The binder lies across one face of a small zinc finger domain, covering the target's N-terminal loop, an edge strand and the helix that follows it. The strand and loop are polar with some positive charge, while the helix shows a greasy patch flanked by acidic side chains. The target is the YgiT-type zinc finger domain-containing protein from Hymenobacter, and the binder is a 79-residue minibinder.

Target sequence: MSKCLTCRAGDMVAGHTTVTFTKNDRVTIFRQVPALVCDCCGDYSLSLDVTDQLLQEAKNAEQRGVQVEIVNWQIAA

Starting binder sequence: MNPESKTDEKELRRLLRRKRREFKRYDAEAILNDENPNLIELYHYGKGGYGPLRIYIDKKDSPEEIYRKLMRIVKLLAN

Computed backbone of the complex, before any changes:
Amino acid sequence: MSKCLTCRAGDMVAGHTTVTFTKNDRVTIFRQVPALVCDCCGDYSLSLDVTDQLLQEAKNAEQRGVQVEIVNWQIAA
Amino acid sequence: MNPESKTDEKELRRLLRRKRREFKRYDAEAILNDENPNLIELYHYGKGGYGPLRIYIDKKDSPEEIYRKLMRIVKLLAN
């Protein structure tokens, strides 16, 4: 567990967050993304694999031509 | 002790420095955080501009595996 580099007061704890990608006037919002989240200020970090998956999904949304999309993160169950 | 990525911290820093030109080809920079060696800050300076991504490292990955995953990410950002 590590200290939050943004606020320097909280600890980074396993949790979930909302991640917003904005590109070329399009917005893709991913809800319930697994992350390390600061328990004080809410800043977050994602793993390499989650980051890769989010960016691939953002590209898929771009190909659908949607201006704004809200997507629930699917954790393989 | 050791773990996979802790003894690899210095190797990862050296690898990311050596590959700086490759990241720059995609308008990107990848820096292992000085205070938290499990955190990579990935900057992308291209059009549309994402802010820095804070990416934590899976300790089981080697520096070379981390580099490959980062390069895949920057290519996705560039496209």

Everything here is computed, structures and outcomes alike: a model scores how well each interface should hold, and nothing has been measured in a lab.

In the starting design, three parts of the binder do the work. A loop places E35 and N36 by the target's N-terminal loop, where E35 packs against L5 and forms a salt bridge with R8. Strand 3 (R54, I55, Y56) runs beside the target's edge strand, with R54 paired to D43. Helix 2 (I66, K69, L70, R72, I73, L76, L77) lies over the target's helix, with leucines and isoleucines on L48 and L55, K69 on D49 and R72 on D52. Each candidate below changes the baseline, meaning the best design so far.

## Positions 35 and 55

This candidate makes two changes: E to Y at position 35, in the loop, and I to V at position 55, in strand 3. Together they are predicted to be harmful, so the baseline stays. E35 packs on the target's L5 and pairs with R8; Y35 has no lasting contact with the target. At position 55, I touches S47 and L48, while V touches L48 and T51. A likely factor is the lost negative charge opposite R8, but the changes arrive together, so neither can be blamed alone.

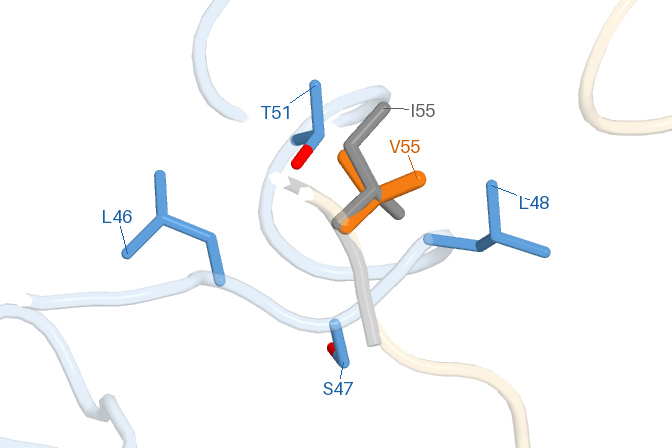
Close-up of I to V at position 55, with the old side chain gray, the new one orange and the target's L46, S47, L48 and T51 blue. In every panel, a dashed line is a polar contact in that particular model; a bond that most other predictions lack is treated as absent in the text.

## Position 73

The change is I to H at position 73, on helix 2. It is predicted to be harmless, with no real gain either, and the baseline stays. I73 packs against the target's T51, D52 and L55. H73 keeps T51 and L55 but lets go of D52, and the neighboring R72 loses its packing on D52 too. Histidine is more polar than isoleucine but still sizeable, which may be why this spot tolerates it.

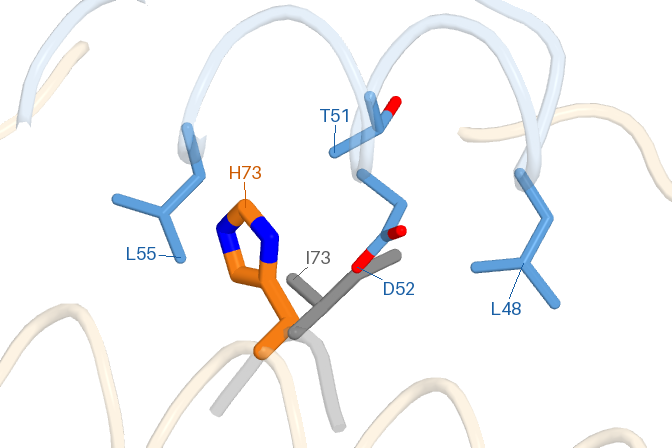
Close-up of I to H at position 73, with the target's L48, T51, D52 and L55.

## Position 56

Here Y becomes F at position 56, in strand 3, which removes one hydroxyl group. Predicted binding is unchanged, and the baseline stays. Y56 packs on the target's L36, S45, L46 and S47 and shares a backbone-to-backbone hydrogen bond with L46. F56 keeps all of that and adds a backbone bond to L48. The aromatic ring is common to both, so it probably matters more here than the hydroxyl does.

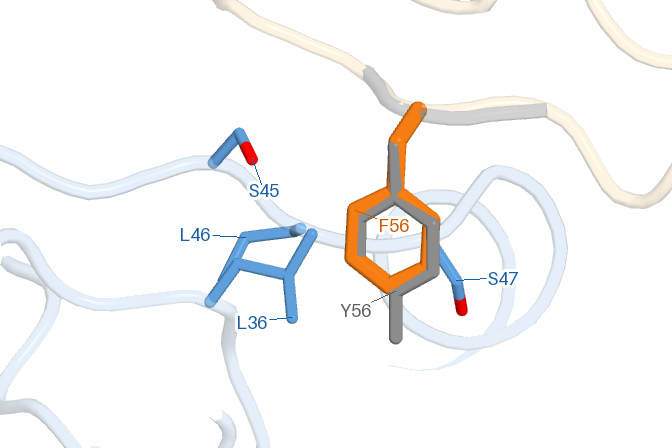
Close-up of Y to F at position 56, with the target's L36, S45, L46 and S47.

## Position 79

The change is N to H at position 79, the binder's last residue. It is predicted to be harmless, and the baseline carries on as it was. N79 reaches the target's K23 through a hydrogen bond from its own backbone. H79 swaps that for side-chain packing on the same lysine. One modest contact replaces another at the edge of the interface, which fits the flat result.

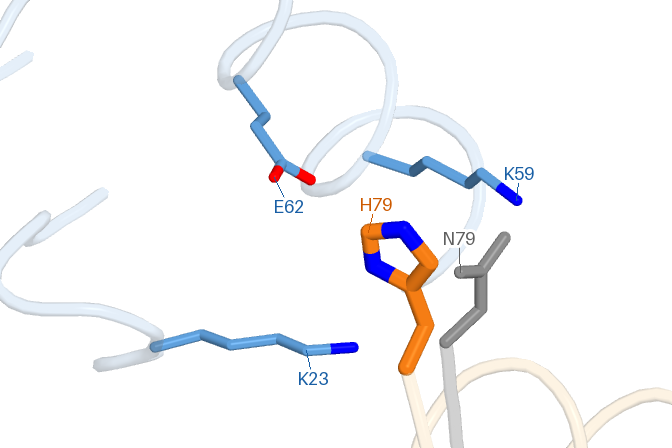
Close-up of N to H at position 79, with the target's K23, K59 and E62.

## Positions 36 and 54

Two changes come together: N to D at position 36, in the loop, and R to F at position 54, in strand 3. Predicted binding is weaker, and the baseline is kept. D36 still hydrogen-bonds to the target's S2, as N36 does. F54 holds on to the backbone pairing with L46 but loses the salt bridge to D43. An uncharged ring can't answer D43's negative charge, which may well explain the drop, though this pair alone can't prove it.

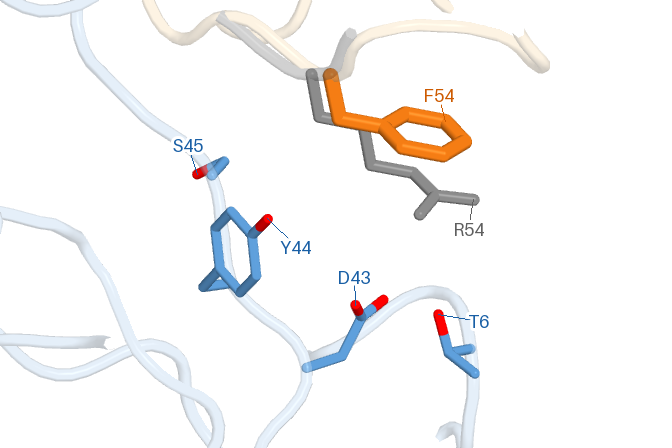
Close-up of R to F at position 54, with the target's T6, D43, Y44 and S45.

## Positions 39 and 56

This candidate combines L to Q at position 39, in strand 2, with the Y to F change at position 56 seen earlier. The pair is predicted to be harmless, and the baseline doesn't move. L39 only grazes the target's L5 and S45, whereas Q39 packs on L5, and the binder's N33 now does so as well. R72 gives up its packing on D52, and F56 keeps the contacts Y56 has. Small gains and losses probably offset each other.

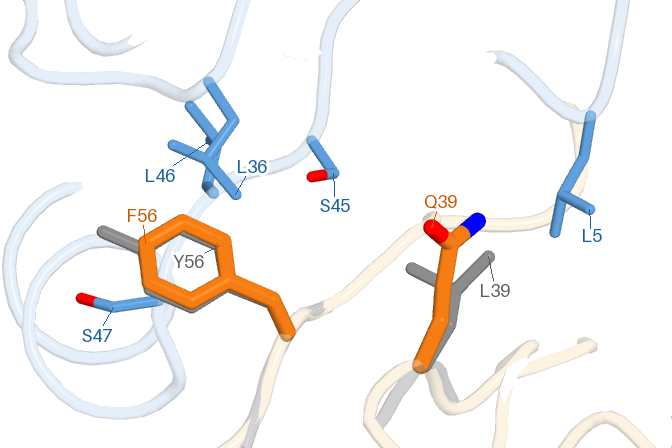
Close-up of Y to F at position 56 and L to Q at position 39, with the target's L5, L36, S45, L46 and S47.

## Position 54, to valine

R becomes V at position 54, this time with nothing else altered. The change is predicted to be harmful, and the baseline stays. R54 has its salt bridge to the target's D43 and its backbone bond to L46; V54 has neither, just a light brush with L5, S45 and L46. Like F, V carries no positive charge to set against D43, and that shared loss is the likeliest reason both versions fall short.

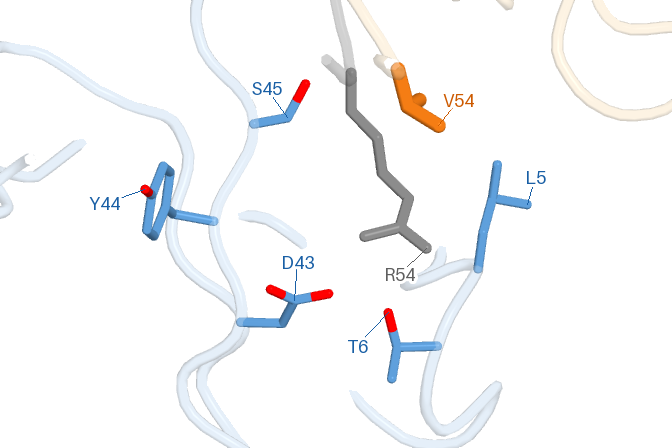
Close-up of R to V at position 54, with the target's L5, T6, D43, Y44 and S45.

## Position 54, to lysine

Now R becomes K at position 54, one positive side chain for another. The change is predicted to be helpful, and K54 joins the baseline. It keeps both the salt bridge with the target's D43 and the backbone pairing with L46, then adds a hydrogen bond to T6 and packing on S45. The charge stays while the contacts multiply, which is a reasonable explanation for the stronger predicted binding.

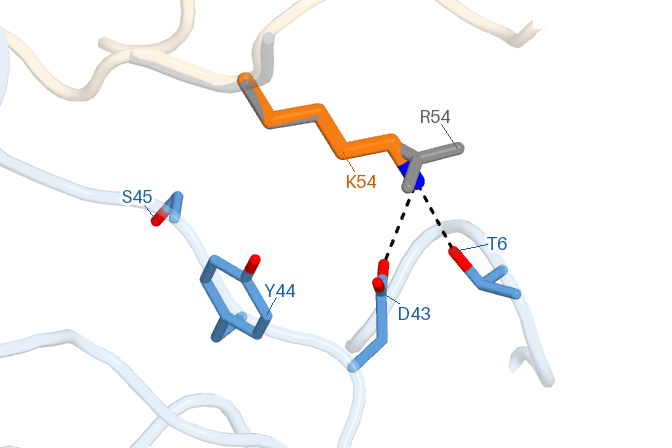
Close-up of R to K at position 54, with the target's T6, D43, Y44 and S45.

## Position 47

The change is K to R at position 47, in a loop. Predicted binding holds level, so the baseline is kept. K47 has no lasting contact with the target, and R47 manages only a glancing touch on N24 and D25. The positive charge is the same in both, and with so little contact either way, a flat result is no surprise.

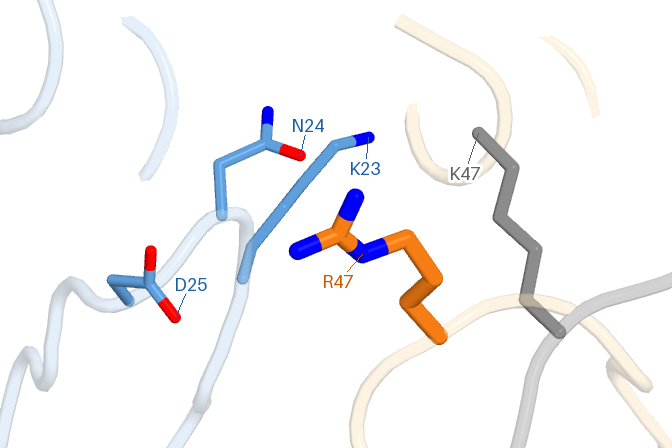
Close-up of K to R at position 47, with the target's K23, N24 and D25.

## Position 8

D becomes S at position 8, on helix 1. This is predicted to be harmless, and the baseline remains. Neither D8 nor S8 has a lasting contact with the target. Losing a negative charge here seems to cost nothing, presumably because the position lies away from the interface.

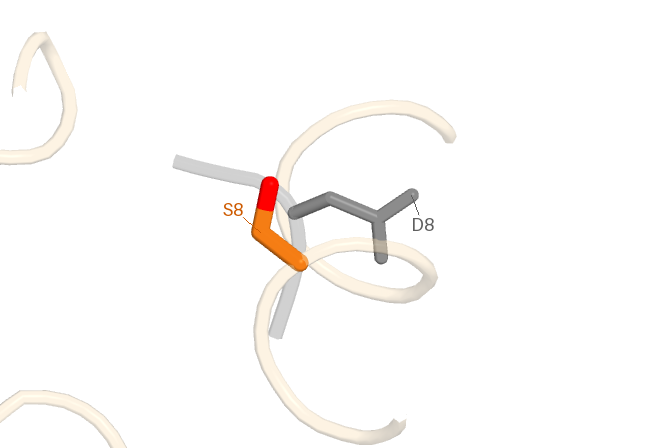
Close-up of D to S at position 8, where no target residue is close enough to be drawn.

## Position 69

The change is K to D at position 69, on helix 2, which turns a positive side chain into a negative one. It is predicted to be harmful, and the baseline stays. K69 packs on the target's L48 and forms a salt bridge with D49. D69 still packs on L48, but the salt bridge is gone. Two negative charges now sit in the same neighborhood, and their repulsion is the probable cause.

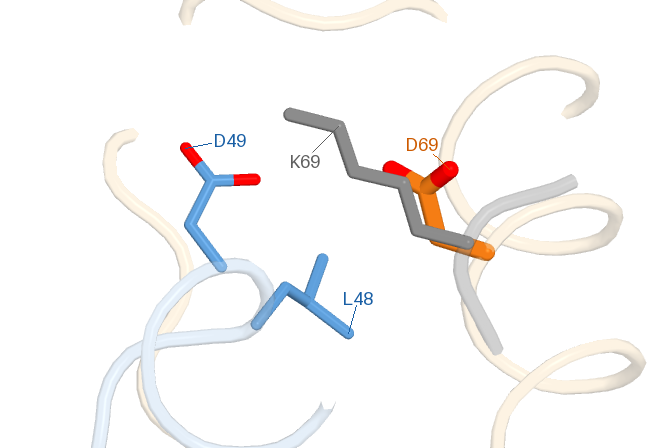
Close-up of K to D at position 69, with the target's L48 and D49.

## Positions 33 and 70

This candidate pairs N to T at position 33, in the loop, with L to F at position 70, on helix 2. Predicted binding is weaker, and the baseline holds. T33 grazes the target's L5 just as N33 does, and F70 packs on L48 just as L70 does. The visible loss is next door, where the binder's I66 no longer packs on L48. The bulkier ring at 70 may crowd it out, but with two changes at once that remains a guess.

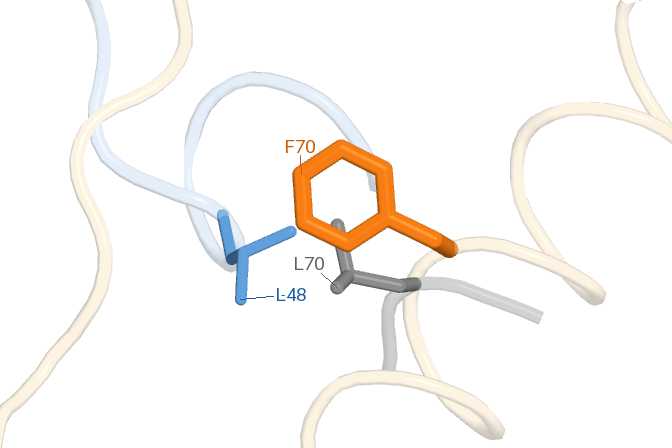
Close-up of L to F at position 70, with the target's L48.

## Positions 55 and 66

Two changes again: I to L at position 55, in strand 3, and I to T at position 66, on helix 2. Together they are predicted to be helpful, and both enter the baseline. In the current baseline I55 packs only on the target's L48; L55 packs on L48 and T51. T66 is smaller and more polar than I66 and hardly touches L48, while the binder's L76 picks up packing on D52. The wider contact of L55 may drive the gain, but the two changes are never separated.

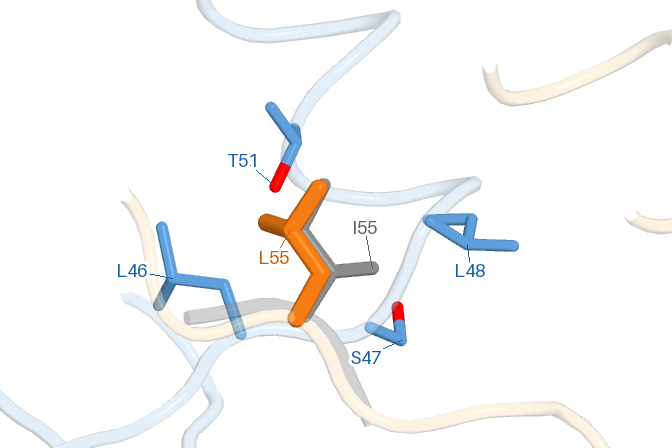
Close-up of I to L at position 55, with the target's L46, S47, L48 and T51.

## Position 33, to aspartate

N becomes D at position 33, in the loop facing the target's N-terminal segment. The change is predicted to be helpful, and D33 joins the baseline. N33 only skims L5, whereas D33 packs on it and forms a salt bridge with R8. Nearby, N36 now packs on S2 and K3, and its side chain hydrogen-bonds to K3's backbone. E35 loses its packing on L5 but keeps its own salt bridge with R8. A new negative charge close to R8 is the simplest explanation.

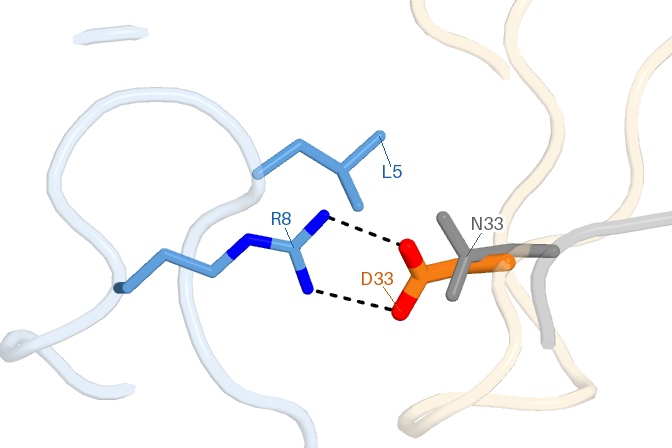
Close-up of N to D at position 33, with the target's L5 and R8.

## Positions 33 and 35

The changes are D to L at position 33 and E to Y at position 35, neighbors in the same loop. Together they are predicted to be strongly harmful, and the baseline stays. D33 and E35 each form a salt bridge with the target's R8, and both bridges vanish. L33 just skims L5, Y35 has no lasting contact, and N36 loses its hold on S2 and K3. A small gain, I73 packing on L55, doesn't make up for it. Leaving R8 without a partner is the likely problem, though the two losses can't be weighed separately.

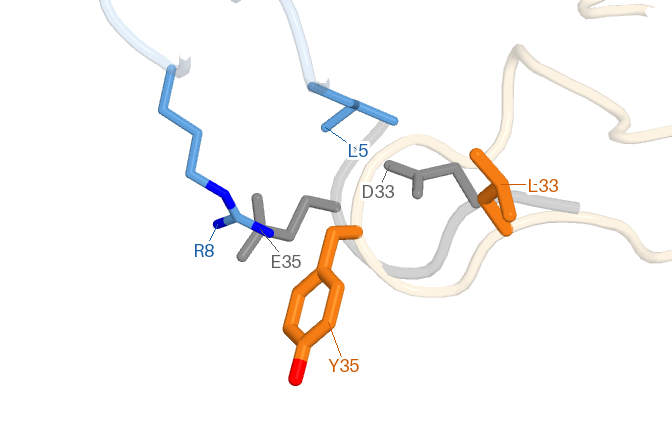
Close-up of D to L at position 33 and E to Y at position 35, with the target's L5 and R8.

## Position 55, to lysine

L becomes K at position 55, in strand 3. The change is predicted to be strongly harmful, and the baseline is left alone. The contacts don't explain this: K55 still packs on the target's L48 and T51, gains a hydrogen bond to T51, and R72 regains its packing on D52. One possible reason is that a charged side chain is a poor match for greasy L48, a cost that a contact list doesn't show.

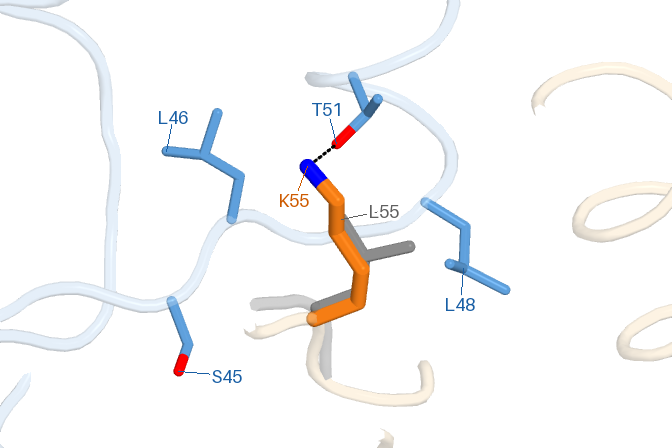
Close-up of L to K at position 55, with the target's S45, L46, L48 and T51.

## Where the design ends up

The best design carries four changes from the start: N to D at 33, R to K at 54, I to L at 55 and I to T at 66. Its predicted binding is much stronger than the starting design's.

Final binder sequence: MNPESKTDEKELRRLLRRKRREFKRYDAEAILDDENPNLIELYHYGKGGYGPLKLYIDKKDSPEETYRKLMRIVKLLAN

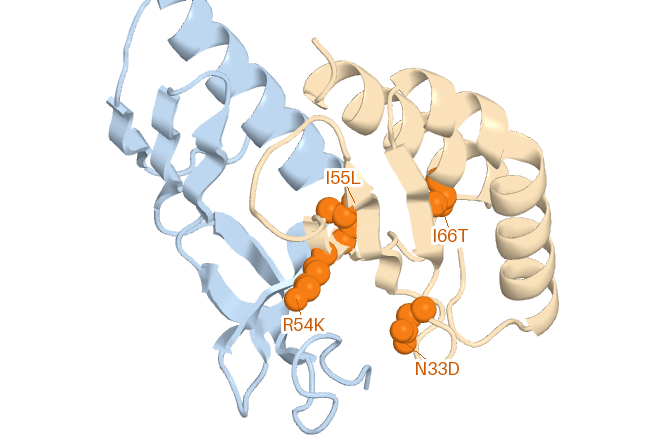
The whole final complex, with the target pale blue, the binder pale orange and the side chains that differ from the start shown as orange spheres.

## What this target wants from a binder

The predictions favor matching charge to each end of this surface. Around the target's R8, they favor acidic side chains: D33 helps on its own, and E35 shares the same partner. Replacing E35 with Y goes badly both times, but always alongside another change, so its own share is uncertain.

Opposite D43, position 54 wants a positive charge. K is favored over R, and both uncharged versions do worse, although F is tried only with a second change. Position 69 likewise favors K near D49, and an acid there is harmful. R72, paired with D52, is never changed, but it follows the same pattern.

Over L48, T51 and L55, the predictions favor greasy side chains. L suits position 55, with the caveat that it arrives together with T66, and K there is strongly harmful. L70, L76 and L77 fill out this patch; the one attempt at a bulkier ring, F70, does poorly in company with T33. Position 73 is more forgiving, since H is tolerated.

Position 56 wants an aromatic ring, with Y and F equally acceptable. Positions 8, 47 and 79 have little influence in the versions tried, so they are reasonable places to change for other reasons.

What to avoid is uncharged side chains opposite D43, acids beside D49 and a charge on the greasy patch by L48. The binder's own D58 also sits near D49 with the same charge, and no candidate tests a replacement.